# Side-chain substitutions in an antibody Fv directed at a putative thioesterase domain

Target, a putative thioesterase domain-containing protein from Piscirickettsiaceae: MTDSTHTPKALKSLETLLHQDIPLTQSMGLQVMEATADSLRLRAPLQNNINHKSTAFGGSLYATAVLTGWGLIHLALTEHDLHGHIVIQESHTRFLKPVKADIETRCRFESEPQLATFLKTYHRKGRARIQLTTEIYNEAQELATVFEGQYVVHR

Starting antibody Fv: VH: EVQLVQSGAEVKKPGSSVKVSCKASGGWFTLYIMSWVRQAPGQGLEWMGGIDPLLDIANYAQKFQGRVTITADESTSTAYMELSSLRSEDTAVYYCARHRPRDPNLDSWGQGTLVTVSS VL: NFMLTQPHSVSESPGKTVTISCTRSSGSIGSNNVYWYQQRPGSAPTTVIYRNTERPSGVPDRFSGSIDSSSNSASLTISGLKTEDEADYYCQSYDSSLKNIVFGGGTKLTVL

Folding the sequences together gives this model.
Amino acid sequence: MTDSTHTPKALKSLETLLHQDIPLTQSMGLQVMEATADSLRLRAPLQNNINHKSTAFGGSLYATAVLTGWGLIHLALTEHDLHGHIVIQESHTRFLKPVKADIETRCRFESEPQLATFLKTYHRKGRARIQLTTEIYNEAQELATVFEGQYVVHR
Amino acid sequence: EVQLVQSGAEVKKPGSSVKVSCKASGGWFTLYIMSWVRQAPGQGLEWMGGIDPLLDIANYAQKFQGRVTITADESTSTAYMELSSLRSEDTAVYYCARHRPRDPNLDSWGQGTLVTVSS
Amino acid sequence: NFMLTQPHSVSESPGKTVTISCTRSSGSIGSNNVYWYQQRPGSAPTTVIYRNTERPSGVPDRFSGSIDSSSNSASLTISGLKTEDEADYYCQSYDSSLKNIVFGGGTKLTVL
């Protein structure tokens, strides 16, 4: 029953942290929508992130996507009482279709062994890397953006 | 989704030990805390301790400190609880139940294992 | 370590409302979330309220949880009682510094 979601309070805490530490996210209207043990969804309103063609600005698609992986890692570290600085090391983004509605991202850990290895390595060594994929679906529920990021956490 | 399946009922003599297993399937094991809770006949729920398989750190209720050992085997997704120096008052149903490290909602429970301690 | 005290038993007629209290002995009830479990005879407990007030999927909205700071207690309220609600109910909290789970003594609910 038993799909463990983070509380509304925990989601709001992450949202507040993002707005405070990354002020651009306030201007983007970034919202934390839902989190489970292995997934995170973020949302950014189209009106704050619109381009000259009245679709989602590619920079905002990227920023929302990179922060989705960041937030997911942050939640996992916090869950296990670990603390560190999360940075993006490398990324690759494919813009497949325009997004004509609010930006909604989805990021998920690939597997329990992936996350467990990352957390163990960070705990033991004070530095670890993890590859995450964030997807954005358009208003027709078609895959519109794929973000692939290599994140690093260090002390 | 996750199912926790425990080992079968046991009958033990005072002074002996019992080791109960709890195997997780259909869901995550390593990233959850596995707790052990017992219930003597007609009595309430009593937390004994739990293990974080990721960090291999166990915590025990003070009442059981020194008599209980909780372990985990990631390769088989199985947790174990061993209770030593058994007494008749240790007769109970022993449950495993999992929760997230920072959200202690016991969201999945094993079926329970009856341990009877009698001479 | 703190204790959670529940009434030993409560009873009420079908269709009525019952409230089961859970009083914390030391420290604030608000320091940690409270969880409520239902246990029918011969079965493992199941969560009916988590994080003070939230219902898991599949739990009827006639189950509700609340926190009262002035009495240092949590409460489980069941409205529109049904005979199937007859069970034992446990509150539970957590001591985050010791990483210990604490259960209340349990309450037997009888639906007459």

The site comprised helical target residues T78 to H80, a helical face running from E112 to H123, and nearby loops including the N-terminus. Heavy-chain CDR-H1 and CDR-H2 lay against that face, CDR-H3 met target E79, and the light chain reached the N-terminal segment. Numbering is sequential along each chain and follows no antibody scheme. All structures and binding outcomes here were predicted by computation, not measured in a laboratory.

1. With heavy-chain R102→W + light-chain R51→Y, predicted binding fell sharply below that of the starting design, which served as the baseline. Heavy-chain R102 had hydrogen-bonded to the backbone of target T78 and rested against T78 and E79. Light-chain R51 had bonded to the backbone of target T5 and touched T7. The candidate could not be placed reliably. Aromatic rings may have been poor replacements for long, flexible hydrogen-bond donors, but neither substitution was tested alone.

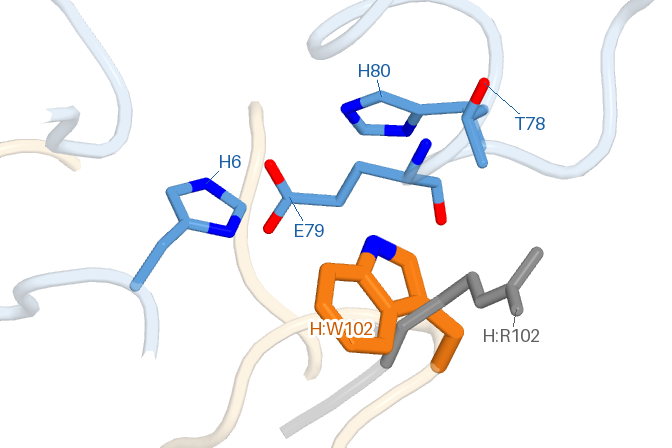
Heavy-chain R102→W beside target H6, T78, E79 and H80, with the old side chain gray, the new one orange and target residues blue. Dashes in these pictures mark polar contacts in a single prediction; the text counts only contacts that most of the models share.

2. Heavy-chain L31→F was predicted to bind far more loosely than the baseline. This CDR-H1 leucine had nestled among target H80, E112, L115 and A116 while its backbone bonded to E112. Phenylalanine also reached target L119, but the backbone bond disappeared, as did the contact between heavy-chain P101 and target H80. The rigid ring was probably too bulky to let the loop seat closely.

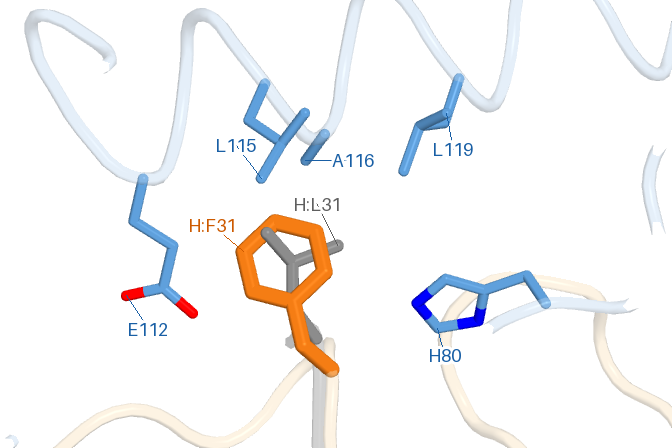
Heavy-chain L31→F among target H80, E112, L115, A116 and L119.

3. When heavy-chain L54→F + R98→T was made, modelled binding stayed about the same, and the baseline was kept. In CDR-H2, L54 had lain against target H80, A116, L119 and K120. The antibody now docked differently, with F54 against target R127, A128, R129 and V152 and its backbone bonded to R127. Heavy-chain R98 had grazed target T2, whereas threonine found no lasting partner. The tie therefore said little about how phenylalanine suited the original site.

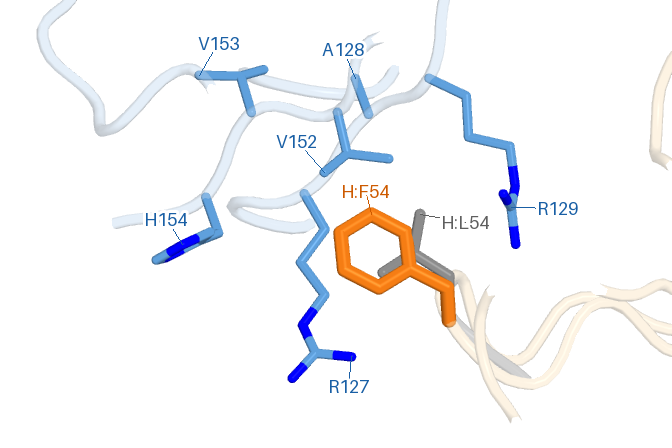
Heavy-chain L54→F near target R127, A128, R129 and V152, with the old binder laid onto the new pose.

4. The calculation placed heavy-chain P101→S level with the baseline, and it was not adopted. This CDR-H3 proline had touched target E79 and H80; serine touched only E79 but added hydrogen bonds to it. Heavy-chain T30 and D52 gained bonds to target E112 and H80, respectively, while heavy-chain L31 lost its H80 contact and its backbone bond to E112. Gains and losses apparently cancelled.

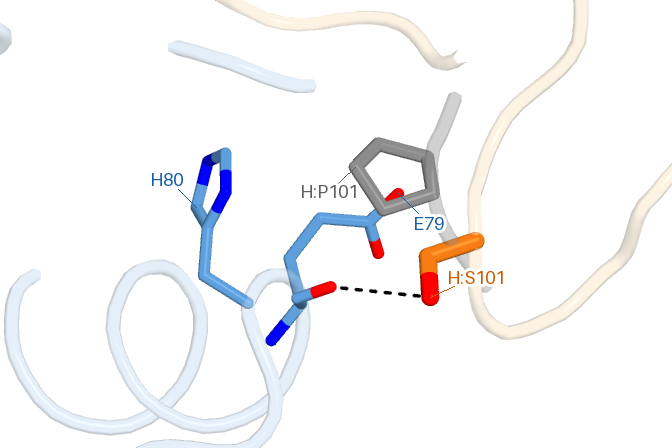
Heavy-chain P101→S beside target E79 and H80.

5. For heavy-chain R100→N + light-chain P56→L, predicted affinity was greatly diminished. Heavy-chain R100 had formed a salt bridge with target E79, bonded to the backbone of S4 and leaned on A37. Light-chain P56 had rested on target M1. No dependable binding geometry emerged. Short, neutral asparagine could not have kept the salt bridge, a plausible cause, although the light-chain substitution may have contributed.

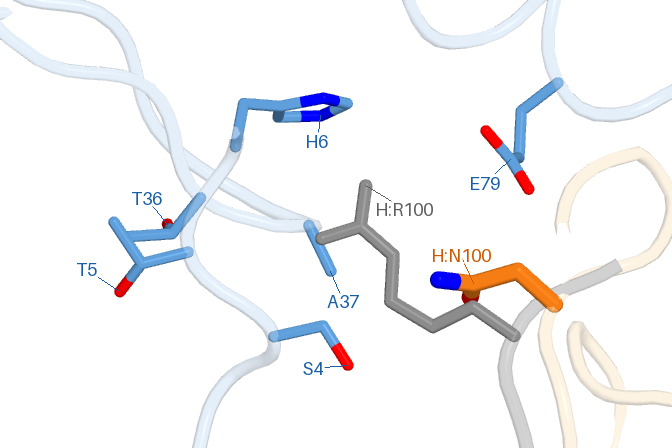
Heavy-chain R100→N near target S4, T5, H6, A37 and E79.

6. The heavy-chain T30→V candidate was computed to be an equivalent binder, and threonine stayed. Both residues bonded to target E112 through their backbone, suggesting that the hydroxyl group was dispensable.

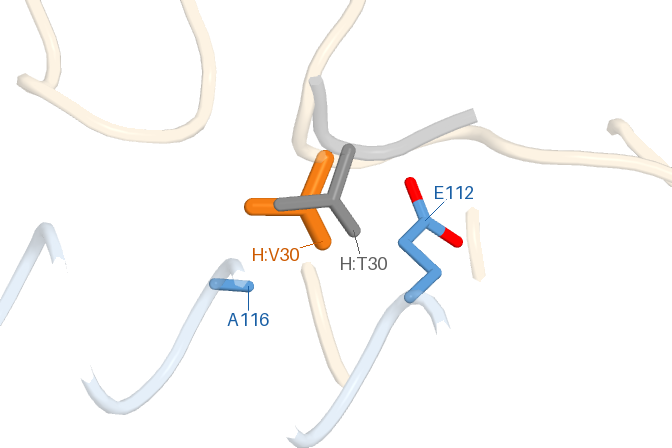
Heavy-chain T30→V beside target E112 and A116.

7. With heavy-chain R100→K + R102→S, expected binding dropped steeply. The arginines had flanked target E79 and bonded to the backbone at S4 and T78, but the candidate's placement was too uncertain to assign new contacts. Lysine kept the charge without arginine's broad hydrogen-bonding group, and serine gave up both charge and reach. Either loss could have been responsible.

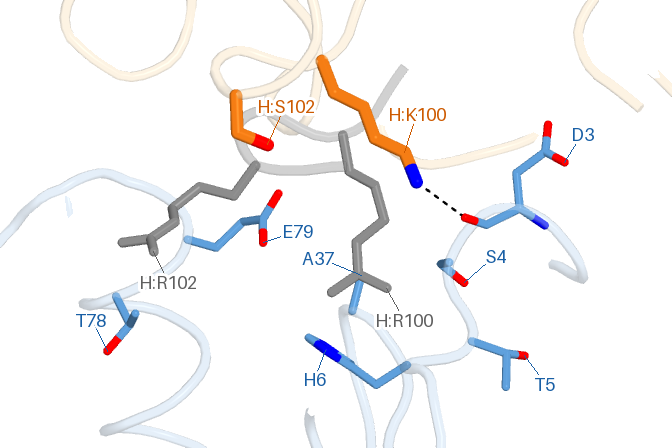
Heavy-chain R100→K + R102→S near target S4, H6, A37, T78 and E79.

8. Heavy-chain P101→G gave a binder predicted to be looser than the baseline. Glycine made a backbone bond to target E79 but lacked proline's packing against E79 and H80, and the antibody shifted. Neighbouring contacts changed much as they had with serine, but heavy-chain L31 also stopped packing against target E112. A side chain at position 101, even a small one, may have helped steady the loop.

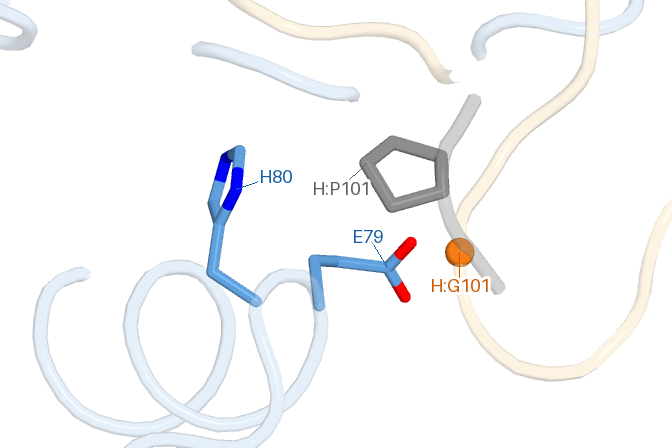
Heavy-chain P101→G beside target E79 and H80.

9. Making light-chain S57→F left modelled binding essentially unchanged, and the baseline stood. This CDR-L2 serine had only brushed target M1, and phenylalanine made no persistent contact, consistent with a position at the rim of the interface.

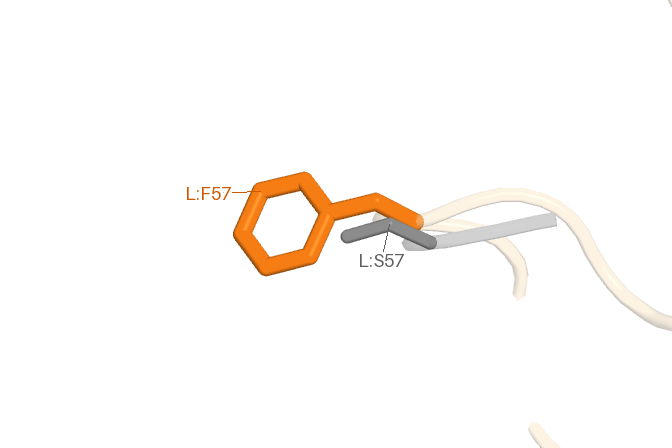
Light-chain S57→F, with no target residue close enough to be drawn.

10. The prediction put heavy-chain W28→Y + T30→Y far below the baseline. W28 had spread across target A37, D38, E112 and L115, whereas Y28 met E112 and P113. Heavy-chain position 30 traded its backbone bond to target E112 for hydrogen bonds to K120 and R124. The antibody moved, and heavy-chain F29 and L31 also lost their backbone bonds to target E112. New salt bridges elsewhere apparently did not compensate for the displaced loop.

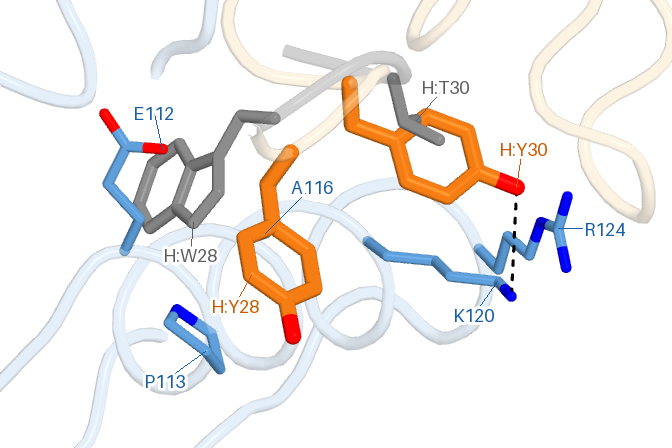
Heavy-chain W28→Y + T30→Y near target E112, P113, K120 and R124, with the old binder laid onto the new pose.

11. For heavy-chain L55→F + R102→Q, computed affinity was much reduced. L55 had rested on target H123, and R102 on target T78 and E79. No trustworthy arrangement of the new complex was found. Every candidate lacking heavy-chain R102 had fared badly, which implicated that arginine, but each carried a second substitution.

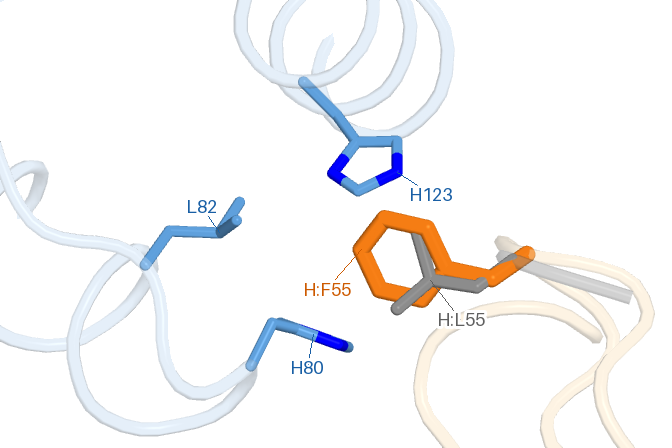
Heavy-chain L55→F near target H80, L82 and H123, with the variant laid onto the earlier design's pose.

12. Heavy-chain L31→I + light-chain Y50→A was modelled as a comparable binder and was not carried forward. Isoleucine kept the backbone bond to target E112, though its packing narrowed to L115, and heavy-chain W28 picked up target S111. The light-chain framework tyrosine had scarcely reached target T5, and alanine had no stable contact, so little was probably lost there.

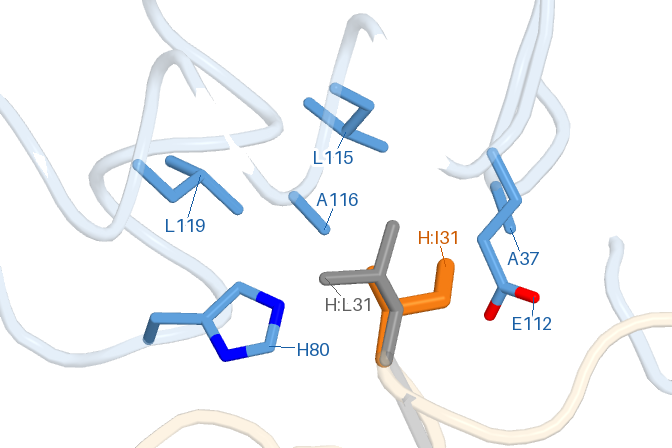
Heavy-chain L31→I among target H80, E112, L115, A116 and L119.

13. With heavy-chain L31→M + D52→L, predicted binding rose, and the pair entered the baseline. Methionine gave up target H80 and reached L119 while, unlike phenylalanine, preserving the backbone bond to E112. In CDR-H2, D52 had lacked a regular partner, and leucine lightly touched target H80. Methionine's flexibility or the removal of a charge near the interface may have helped; their effects were not separated.

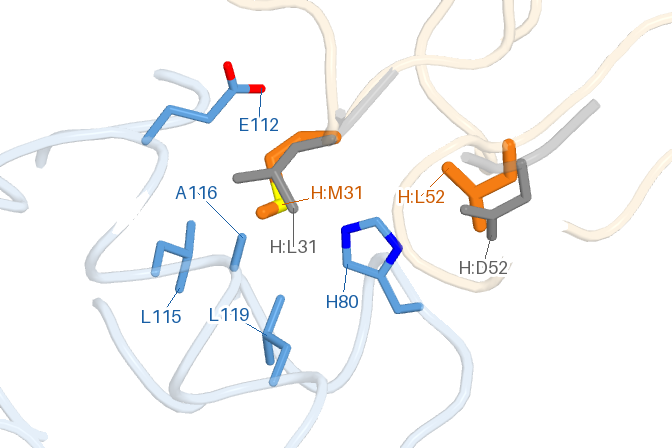
Heavy-chain L31→M + D52→L near target H80, E112, L115, A116 and L119.

14. Heavy-chain M31→V was predicted to bind more tightly than the new baseline and replaced it. Methionine had touched target E112, L115, A116 and L119. Valine packed only against L115, but its backbone bonded to target H80 as well as E112. Heavy-chain W28 gained target S111, while heavy-chain P101 lost H80. The compact side chain perhaps let the backbone settle more favorably.

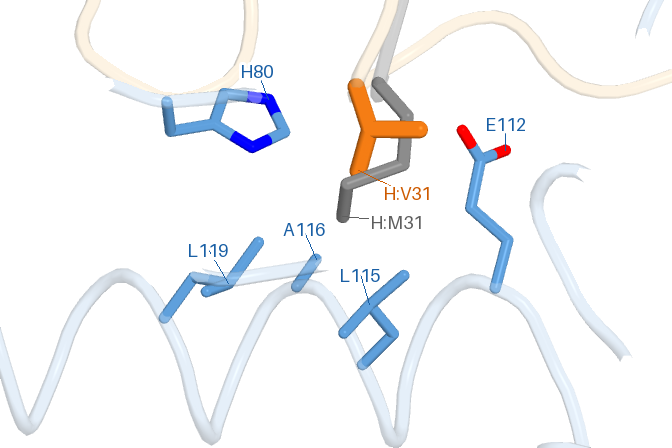
Heavy-chain M31→V among target H80, E112, L115, A116 and L119.

15. When heavy-chain L54→V was added, computed binding increased, and the substitution was kept. Valine let go of target H80 but retained A116, L119 and K120. Heavy-chain V31 gained target A116, light-chain R51 recovered its bond to the backbone of target T5, and light-chain K99 formed a salt bridge with target D81. Contacts of heavy-chain W28 with target F109 and light-chain E54 with target T7 were lost. The shorter side chain may have allowed a better fit across both chains.

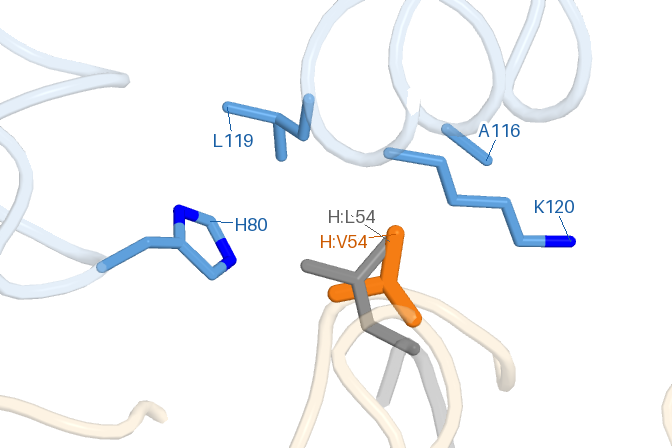
Heavy-chain L54→V beside target H80, A116, L119 and K120.

The best design carried heavy-chain L31→V + D52→L + L54→V. It was predicted to bind far better than the start, with a confidently modelled interface.

Its sequence: VH: EVQLVQSGAEVKKPGSSVKVSCKASGGWFTVYIMSWVRQAPGQGLEWMGGILPVLDIANYAQKFQGRVTITADESTSTAYMELSSLRSEDTAVYYCARHRPRDPNLDSWGQGTLVTVSS VL: NFMLTQPHSVSESPGKTVTISCTRSSGSIGSNNVYWYQQRPGSAPTTVIYRNTERPSGVPDRFSGSIDSSSNSASLTISGLKTEDEADYYCQSYDSSLKNIVFGGGTKLTVL

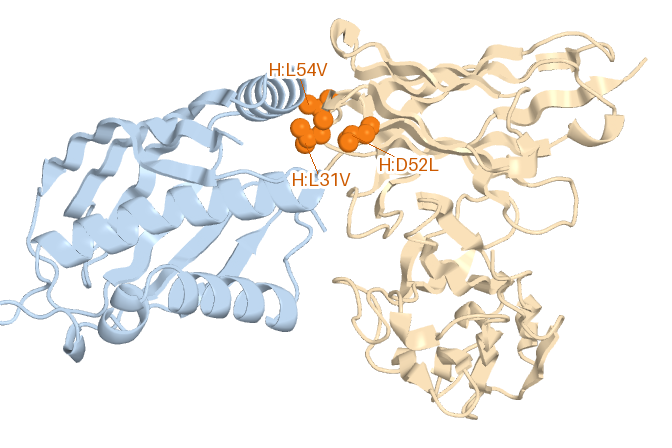
The whole final complex, with the target pale blue, the binder pale orange and side chains that differ from the start as orange spheres.

Against this target, the predictions favored a CDR-H1 backbone bonded to target E112 through heavy-chain residues 29 to 31, with the broad ring of W28 alongside. They preferred compact aliphatic side chains, specifically valine, at heavy-chain 31 and 54, facing target L115, A116 and L119. Heavy-chain leucines 52 and 55 covered target H80 and H123.

Complementary charges surrounded this core: heavy-chain R100 met target E79, heavy-chain R102 and light-chain K99 met target D81, and heavy-chain E74 met target K120. Proline or serine served at heavy-chain 101. The predictions disfavored glycine there and phenylalanine at heavy-chain 31. On the less direct evidence of paired substitutions, they also argued against replacing heavy-chain R100 or R102, or placing tyrosines at both heavy-chain 28 and 30.